Q: What is the starting design, and how does it sit on its target?

A: It is a nanobody against a polymerase beta nucleotidyltransferase domain-containing protein from Candidatus Collierbacteria. All structures and binding changes here are computed, not measured in the lab.

Q: The target sequence is MDARLLSKIKRIIDPIRPRGFKIFMFGSRVRGDNRRYSDIDLGIEGKDRLPIKNHLDLVSAFEDSDLPFKVDIVDFTTVTDKFKLKAKENIIEI

The nanobody, numbered sequentially along its chain, is QVQLQESGGGLVQAGGSLRLSCAASGNASSRNGYGWYRQAPGKEREFVAAIDFLGITDYADSVKGRFTISRDNAKNTVYLQMNSLKPEDTAVYYCASPSSNYWGQGTQVTVSS

Structure prediction before any mutation:
Amino acid sequence: MDARLLSKIKRIIDPIRPRGFKIFMFGSRVRGDNRRYSDIDLGIEGKDRLPIKNHLDLVSAFEDSDLPFKVDIVDFTTVTDKFKLKAKENIIEI
Amino acid sequence: QVQLQESGGGLVQAGGSLRLSCAASGNASSRNGYGWYRQAPGKEREFVAAIDFLGITDYADSVKGRFTISRDNAKNTVYLQMNSLKPEDTAVYYCASPSSNYWGQGTQVTVSS
Repeated sequence: MDARLLSKIKRIIDPIRPRGFKIFMFGSRVRGDNRRYSDIDLGIEGKDRLPIKNHLDLVSAFEDSDLPFKVDIVDFTTVTDKFKLKAKENIIEI
Repeated sequence: QVQLQESGGGLVQAGGSLRLSCAASGNASSRNGYGWYRQAPGKEREFVAAIDFLGITDYADSVKGRFTISRDNAKNTVYLQMNSLKPEDTAVYYCASPSSNYWGQGTQVTVSS
């Protein structure tokens, strides 16, 4: 995992990080089987569903950034238990 | 990937009303949320309103009580009904979704005093 990429992601998130939510990277970039141009998958999980404003603010912040990758932000309260189990096999906390 | 197209802007006198539309296409799911942001010249883009797939809404304090966000899932379209418009509402209005990856051209709203 590129430490410079991780640091840049944290800098984008930190000003708008919602209280009470854990944020983590998952998917191919964490497993190490990604293509060079693969999307960045971020999971976010709290006690309750992520409010829509917080979700939109996070997406918008990445869209406004200079990161050259598409960033998908997935609210883990809205996915199946099977998906959670598989995705959480390998994560990097943000 | 969802593509969003804003429309419905225009020139209106203070106290008037406009309805903005945001047509969603591509991989648009009924489980998407949507929102509106706006940007006036020389200012940062700011949040206006949002609606999730359950119909739960959120509004900026400056528009609460005057603006109403709604959605029509059959048409994959989101609306922003803007009433009691003020010159301070003058801006380019942008539609947004967690599944979108770009800011479009937006739709201009100009409120004359």

Which parts meet?

A: The binder lies along a target helix. From its framework, Y37 packs on target L56 and hydrogen-bonds to D57, F47 rests on K53, R45 forms a salt bridge with D64, and W103 covers S60, E63 and D64. CDR2 meets target R49, I52 and K53, while P98 in CDR3 sits against target I52, H55 and L56. Each variant is compared with the reference, the best design so far.

Q: If we introduce Y34H+Y102T, should we expect the binder to improve?

A: No, expect no meaningful change. In CDR1, histidine grazes target I52 and L56 as tyrosine does. In CDR3, T102 turns a marginal contact with target E63 into a backbone hydrogen bond, without evident benefit. The reference stays.

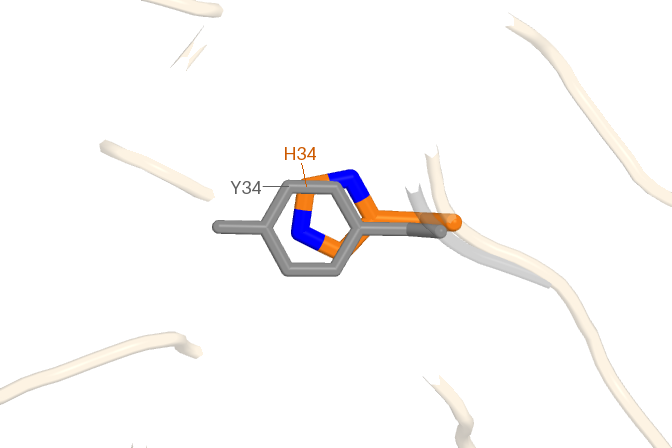
Y34H, with no target residue near enough to draw; close-ups show old side chains in gray, new ones in orange and target residues in blue. The close-ups each come from a single predicted structure, whose polar contacts are dashed; the description keeps to bonds found in a majority of the models.

Q: Does A96R+Y102I bind less or more avidly than the reference?

A: Far less avidly, as predicted, with no reliable pose. These CDR3 positions only brush target L56 and E63 in the reference. A long, charged arginine may fit poorly beside the leucine, though either mutation could be responsible.

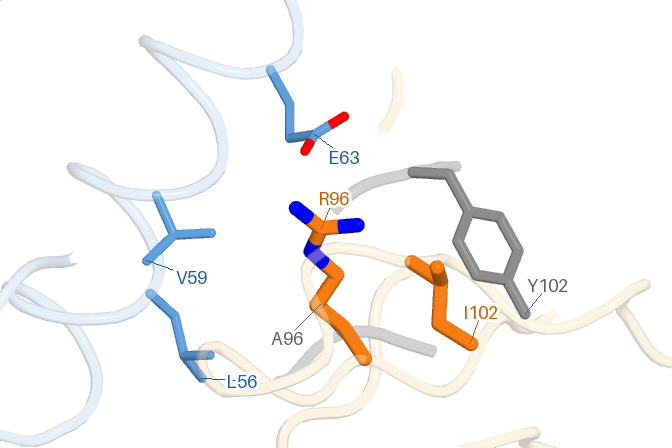
A96R+Y102I with target L56, V59 and E63.

Q: What is the impact of I56V+D58K on binding strength?

A: Predicted strength increases, making this the new reference. In CDR2, the shorter V56 gives up a faint contact with target I52, and K58 packs on target K53 as aspartate does. The contacts don't explain the gain, especially with two lysines now adjacent.

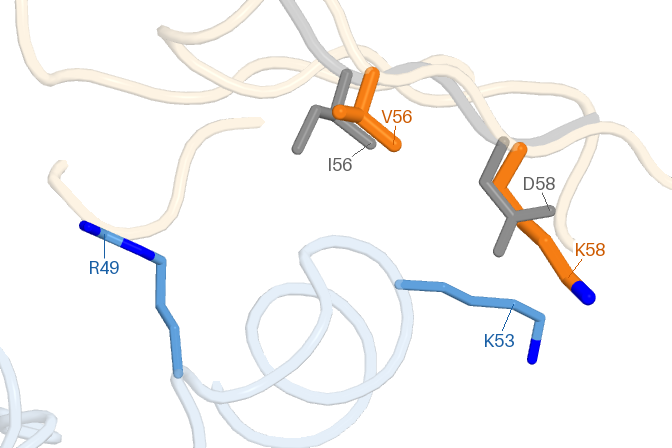
I56V+D58K with target R49 and K53.

Q: Is S97W+N101Q tolerated without loss of affinity?

A: No, predicted affinity falls sharply, and the binder's placement becomes uncertain. In the reference CDR3, S97 skims target L56 and V59, while N101 packs on target K70 and hydrogen-bonds to the V71 backbone. Tryptophan may crowd the helix, or glutamine's extra length may spoil that bond.

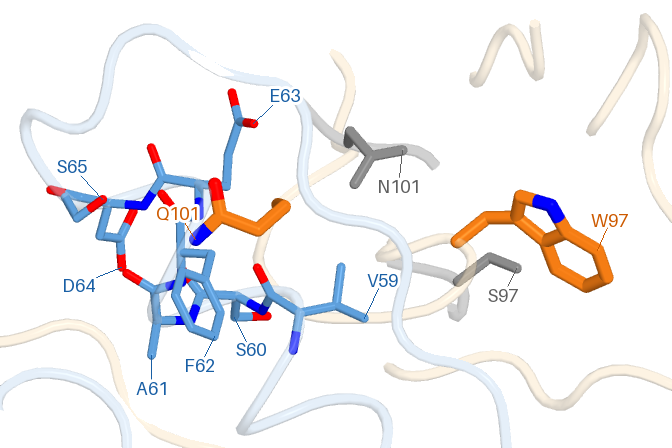
S97W+N101Q overlaid on the reference pose, with target V59, S60 and E63.

Q: For P98L+N101Q, which way does binding move?

A: Steeply downward in the prediction, with no dependable pose. Leucine replaces the compact proline lying against target I52, H55 and L56, and may be too large there. N101Q is present again, however, so the two effects can't be separated.

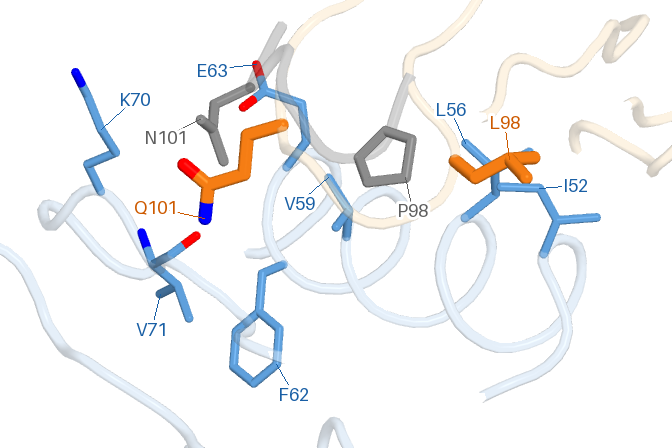
P98L+N101Q overlaid on the reference pose, with target I52, L56, K70 and V71.

Q: Should we expect F53Y+P98F to improve the binder?

A: No, expect a decline. Y53 in CDR2 still packs on target R49, F98 meets the same target residues as proline, and binder N101 gains a backbone hydrogen bond to target E63. The contacts show no clear cause, though a phenyl ring may sit awkwardly at 98.

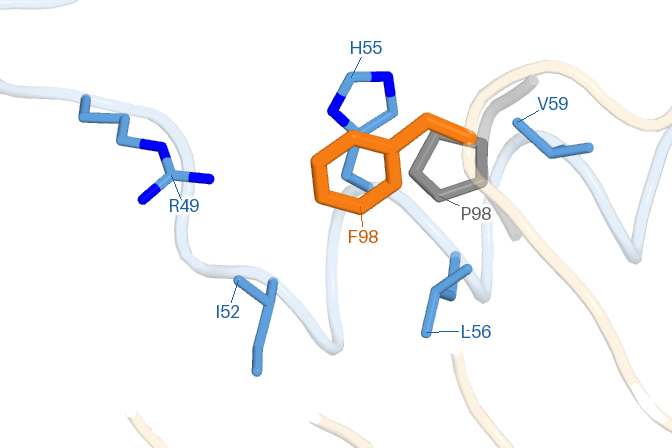
P98F with target I52, H55 and L56.

Q: Is S97Q+Y102N a more or less avid binder than the reference?

A: Much less avid, by prediction, and its position is unresolved. Both original residues make only glancing contacts, S97 with target L56 and V59, and Y102 with target E63. Glutamine may need more room than serine's site offers, but Y102N could also contribute.

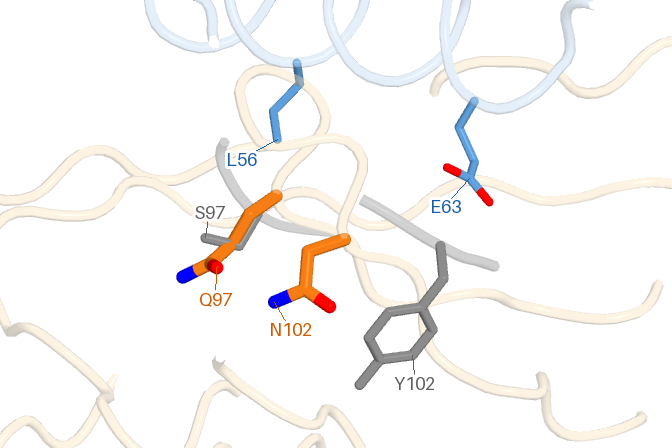
S97Q+Y102N overlaid on the reference pose, with target L56 and E63.

Q: How does D52S+F53Y affect binding strength?

A: Computed strength drops heavily, leaving no trustworthy pose. In the reference, binder D52 packs on target I52, and binder F53 on target R49. Since Y53 has already appeared in a docked variant, suspicion falls on losing the aspartate near that arginine.

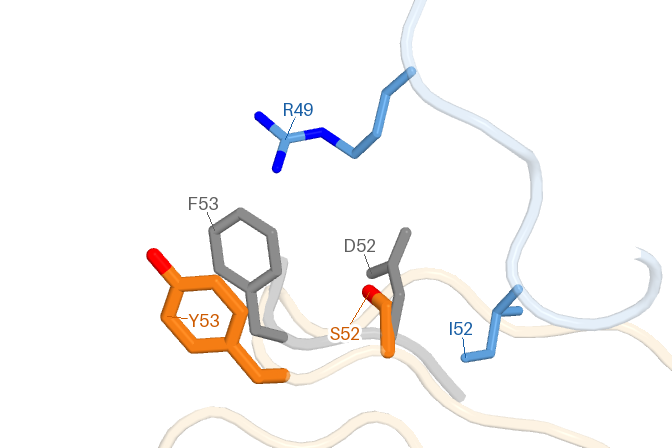
D52S+F53Y overlaid on the reference pose, with target R49 and I52.

Q: Can the binder take A50K+D52K without losing affinity?

A: No, a large loss is predicted, with no settled binding position. Both CDR2 residues pack on target I52 in the reference. Two lysines would bring bulk and positive charge between target R49 and K53, where repulsion is plausible.

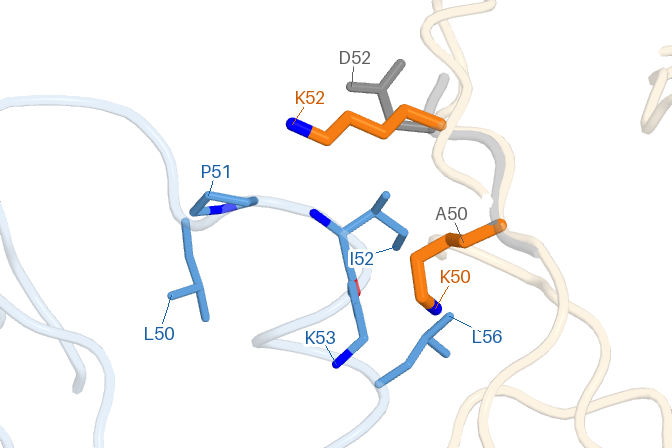
A50K+D52K overlaid on the reference pose, with target I52, K53 and L56.

Q: In which direction does F53Y+P98T shift binding?

A: Upward: predicted binding improves, and this becomes the reference. Y53 stays on target R49, T98 keeps target H55 and L56 while releasing I52, and binder W103 gains a backbone hydrogen bond to target E63. The earlier F53Y+P98F differs only at 98, so threonine is favored over phenylalanine there, perhaps for its smaller size.

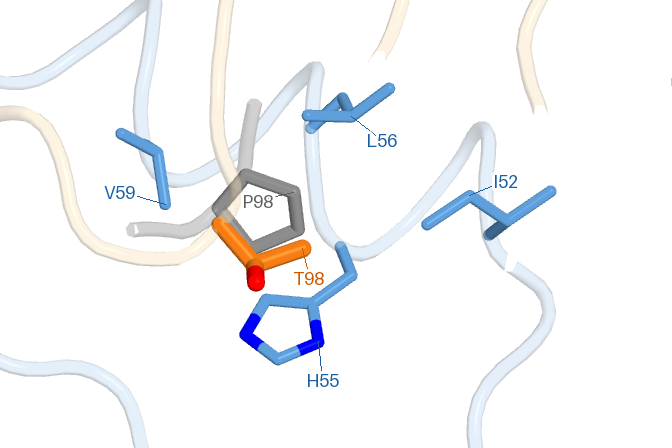
P98T with target I52, H55, L56 and V59.

Q: Would R31K+N101H be expected to improve the binder?

A: Yes, improvement is expected, and both mutations join the reference. In CDR1, K31 preserves arginine's hydrogen bond to the target T78 backbone. N101 by now only grazes target E63 and F69 to V71, and histidine lightly touches V59 and E63 instead. These modest shifts don't reveal which mutation helps.

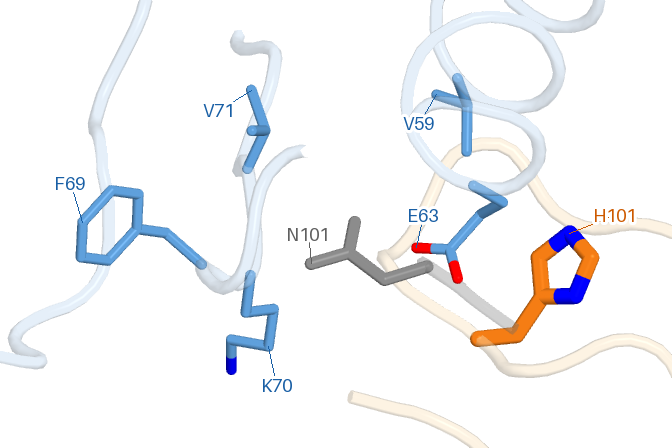
N101H with target V59, E63, F69, K70 and V71.

Q: How avidly does A50W+S99W bind, compared with the reference?

A: Far less avidly in the prediction, which finds no convincing pose. Binder A50 fits against target I52, and S99 in CDR3 just reaches target V59. Two tryptophans in place of such small residues probably obstruct the fit, although one might be enough.

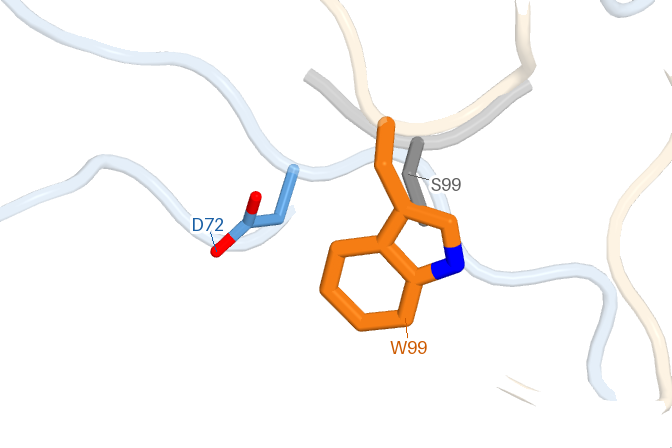
S99W overlaid on the reference pose, with target D72.

Q: What does D52N+S97D do to binding strength?

A: Predicted strength decreases greatly, and the docking becomes unreliable. In this reference, binder D52 forms a salt bridge with target R49, which neutral asparagine cannot do. S97D also places a charge near the hydrophobic target L56 and V59. Either could be costly.

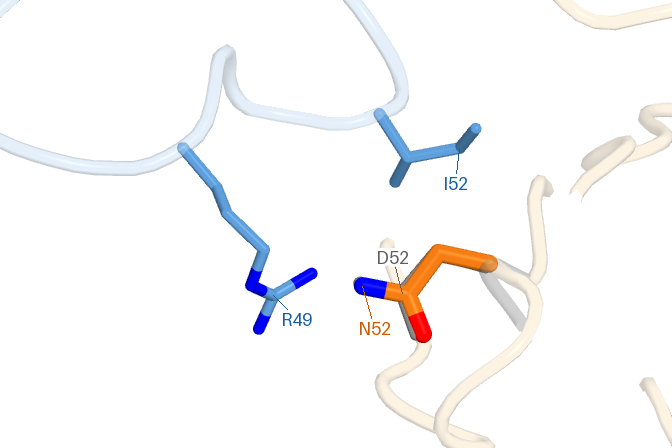
D52N overlaid on the reference pose, with target R49 and I52.

Q: Is affinity preserved with V56I+K58D?

A: Yes, predicted affinity is about unchanged, so the reference stays. Position 56 skims target R49 and I52 either way, D58 touches target K53 more lightly than lysine, and binder Q1 leaves target K70. This reverses an earlier gain at no clear cost, suggesting that the pair's value depends on the surrounding design.

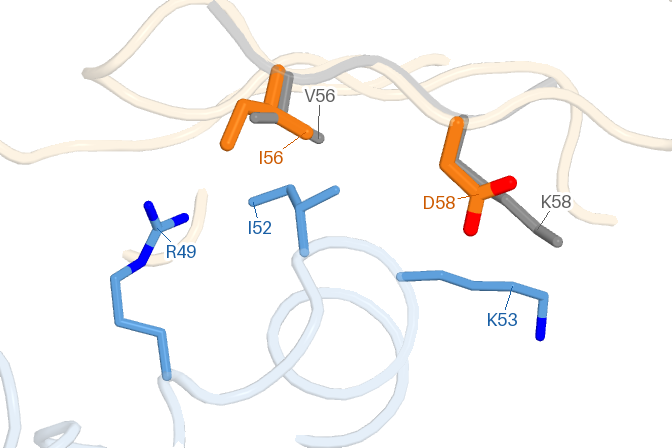
V56I+K58D with target R49, I52 and K53.

Q: Which way does binding go with S99T+S100L?

A: Strongly downward, as computed, with no credible pose. In the reference CDR3, S99 brushes target V59 and S100 packs on target K70. Threonine adds just a methyl group, whereas leucine brings hydrophobic bulk to a polar contact, making it the likelier cause.

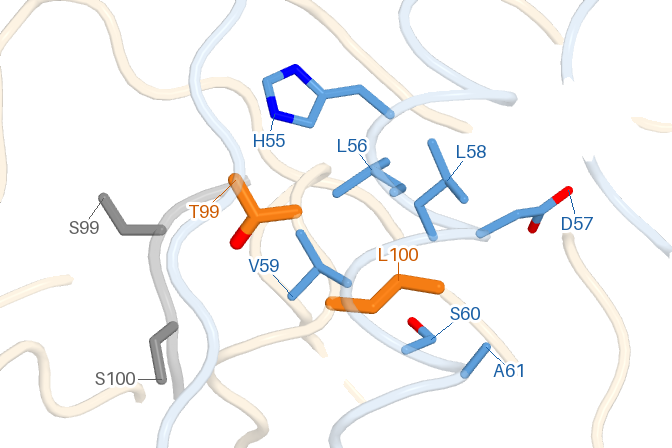
S99T+S100L overlaid on the reference pose, with target H55, L56, V59 and S60.

Q: If we introduce K31E+G33F, should the binder improve?

A: No, expect a severe decline and an undefined pose. In CDR1, K31 hydrogen-bonds to the target T78 backbone, and glutamate's side chain cannot replace it as a donor. G33 lies near target I52 and L56, where a ring may not fit. Their shares of the loss are unknown.

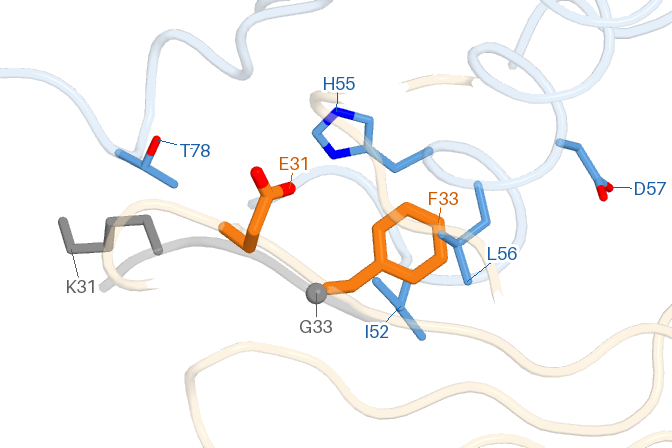
K31E+G33F overlaid on the reference pose, with target I52, L56 and T78.

Q: Does D52I+K58V bind more or less avidly?

A: Much less avidly, by prediction, and it cannot be placed with confidence. Isoleucine cannot make binder D52's salt bridge to target R49, and valine shortens the side chain resting on target K53. Position 58 accepts both aspartate and lysine, so 52 is the stronger suspect.

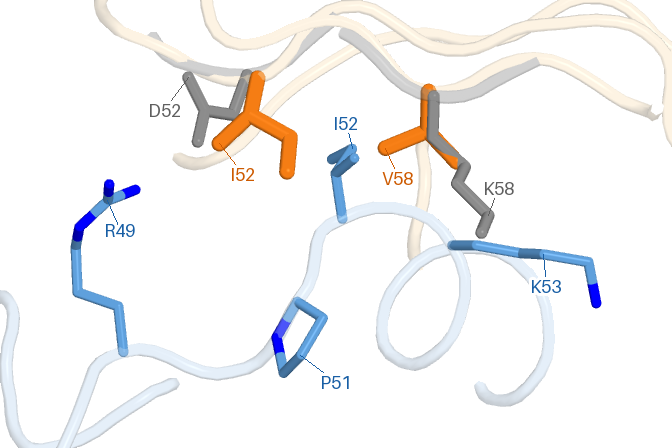
D52I+K58V overlaid on the reference pose, with target R49, I52 and K53.

Q: What effect does L54E+H101I have on binding strength?

A: Predicted strength decreases. E54 in CDR2 keeps leucine's packing on target R49 and adds a salt bridge, while I101 packs on target V59 and S60. However, binder S100 loses target K70. A shifted CDR3 may outweigh the new contacts, though neither mutation is tested alone.

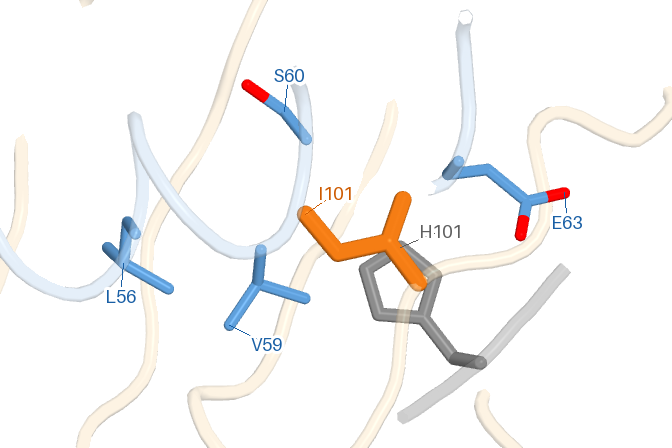
H101I with target L56, V59, S60 and E63.

Q: Is Y34N+S99T tolerated without loss of affinity?

A: Yes, with predicted affinity about the same, and the reference stands. N34 grazes target I52 and L56 as tyrosine does, and T99 keeps serine's light touch on target V59. That tolerance points further to S100L as the problem in S99T+S100L.

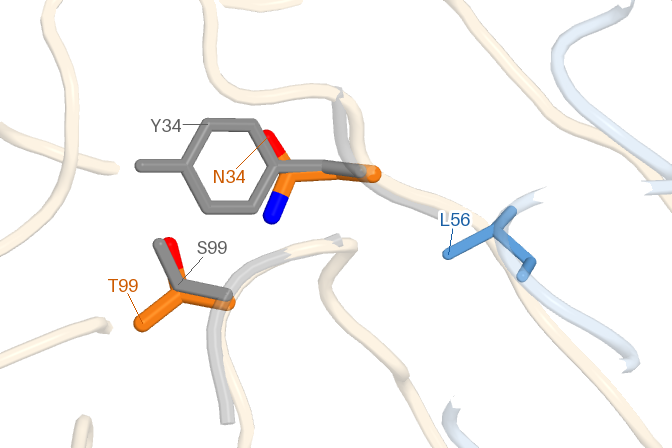
Y34N+S99T with target L56.

Q: Which design is best overall?

A: The one carrying R31K+F53Y+I56V+D58K+P98T+N101H. It is predicted to bind far better than the start, with a confidently modelled interface.

Its sequence is QVQLQESGGGLVQAGGSLRLSCAASGNASSKNGYGWYRQAPGKEREFVAAIDYLGVTKYADSVKGRFTISRDNAKNTVYLQMNSLKPEDTAVYYCASTSSHYWGQGTQVTVSS

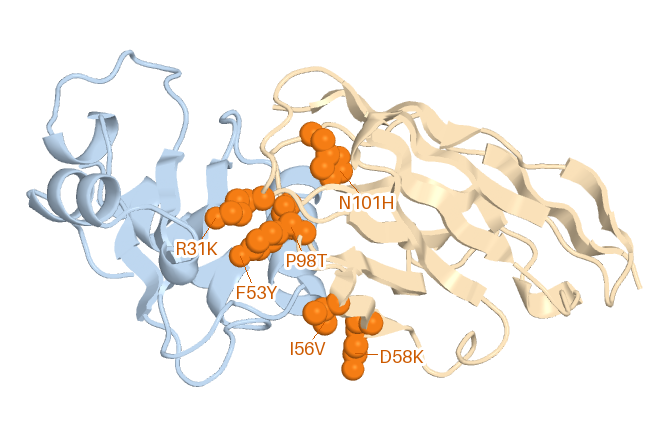
The final complex, with the target in pale blue, the binder in pale orange and side chains that differ from the start as orange spheres.

Q: What does this target want from a binder?

A: The predictions favor a framework that covers the helix: aromatic Y37, F47 and W103 against target L56, K53 and S60, with Y37 hydrogen-bonding to target D57, and R45 and W103 engaging target D64. These binder positions are never varied, so the evidence for them is structural only.

In the loops, they favor an acidic D52 facing target R49, with Y53 and L54 packing on that arginine. They also favor a compact T98 on target H55 and L56, a small S100 by target K70, and a hydrogen-bond donor at 31 for the target T78 backbone. Binder positions 34, 56 and 58 allow more variety.

They argue against replacing binder D52, or adding bulk or charge at G33, A50, A96, S97 and S100, although each warning rests on paired mutations. An extra salt bridge or hydrogen bond is no guarantee of better predicted binding.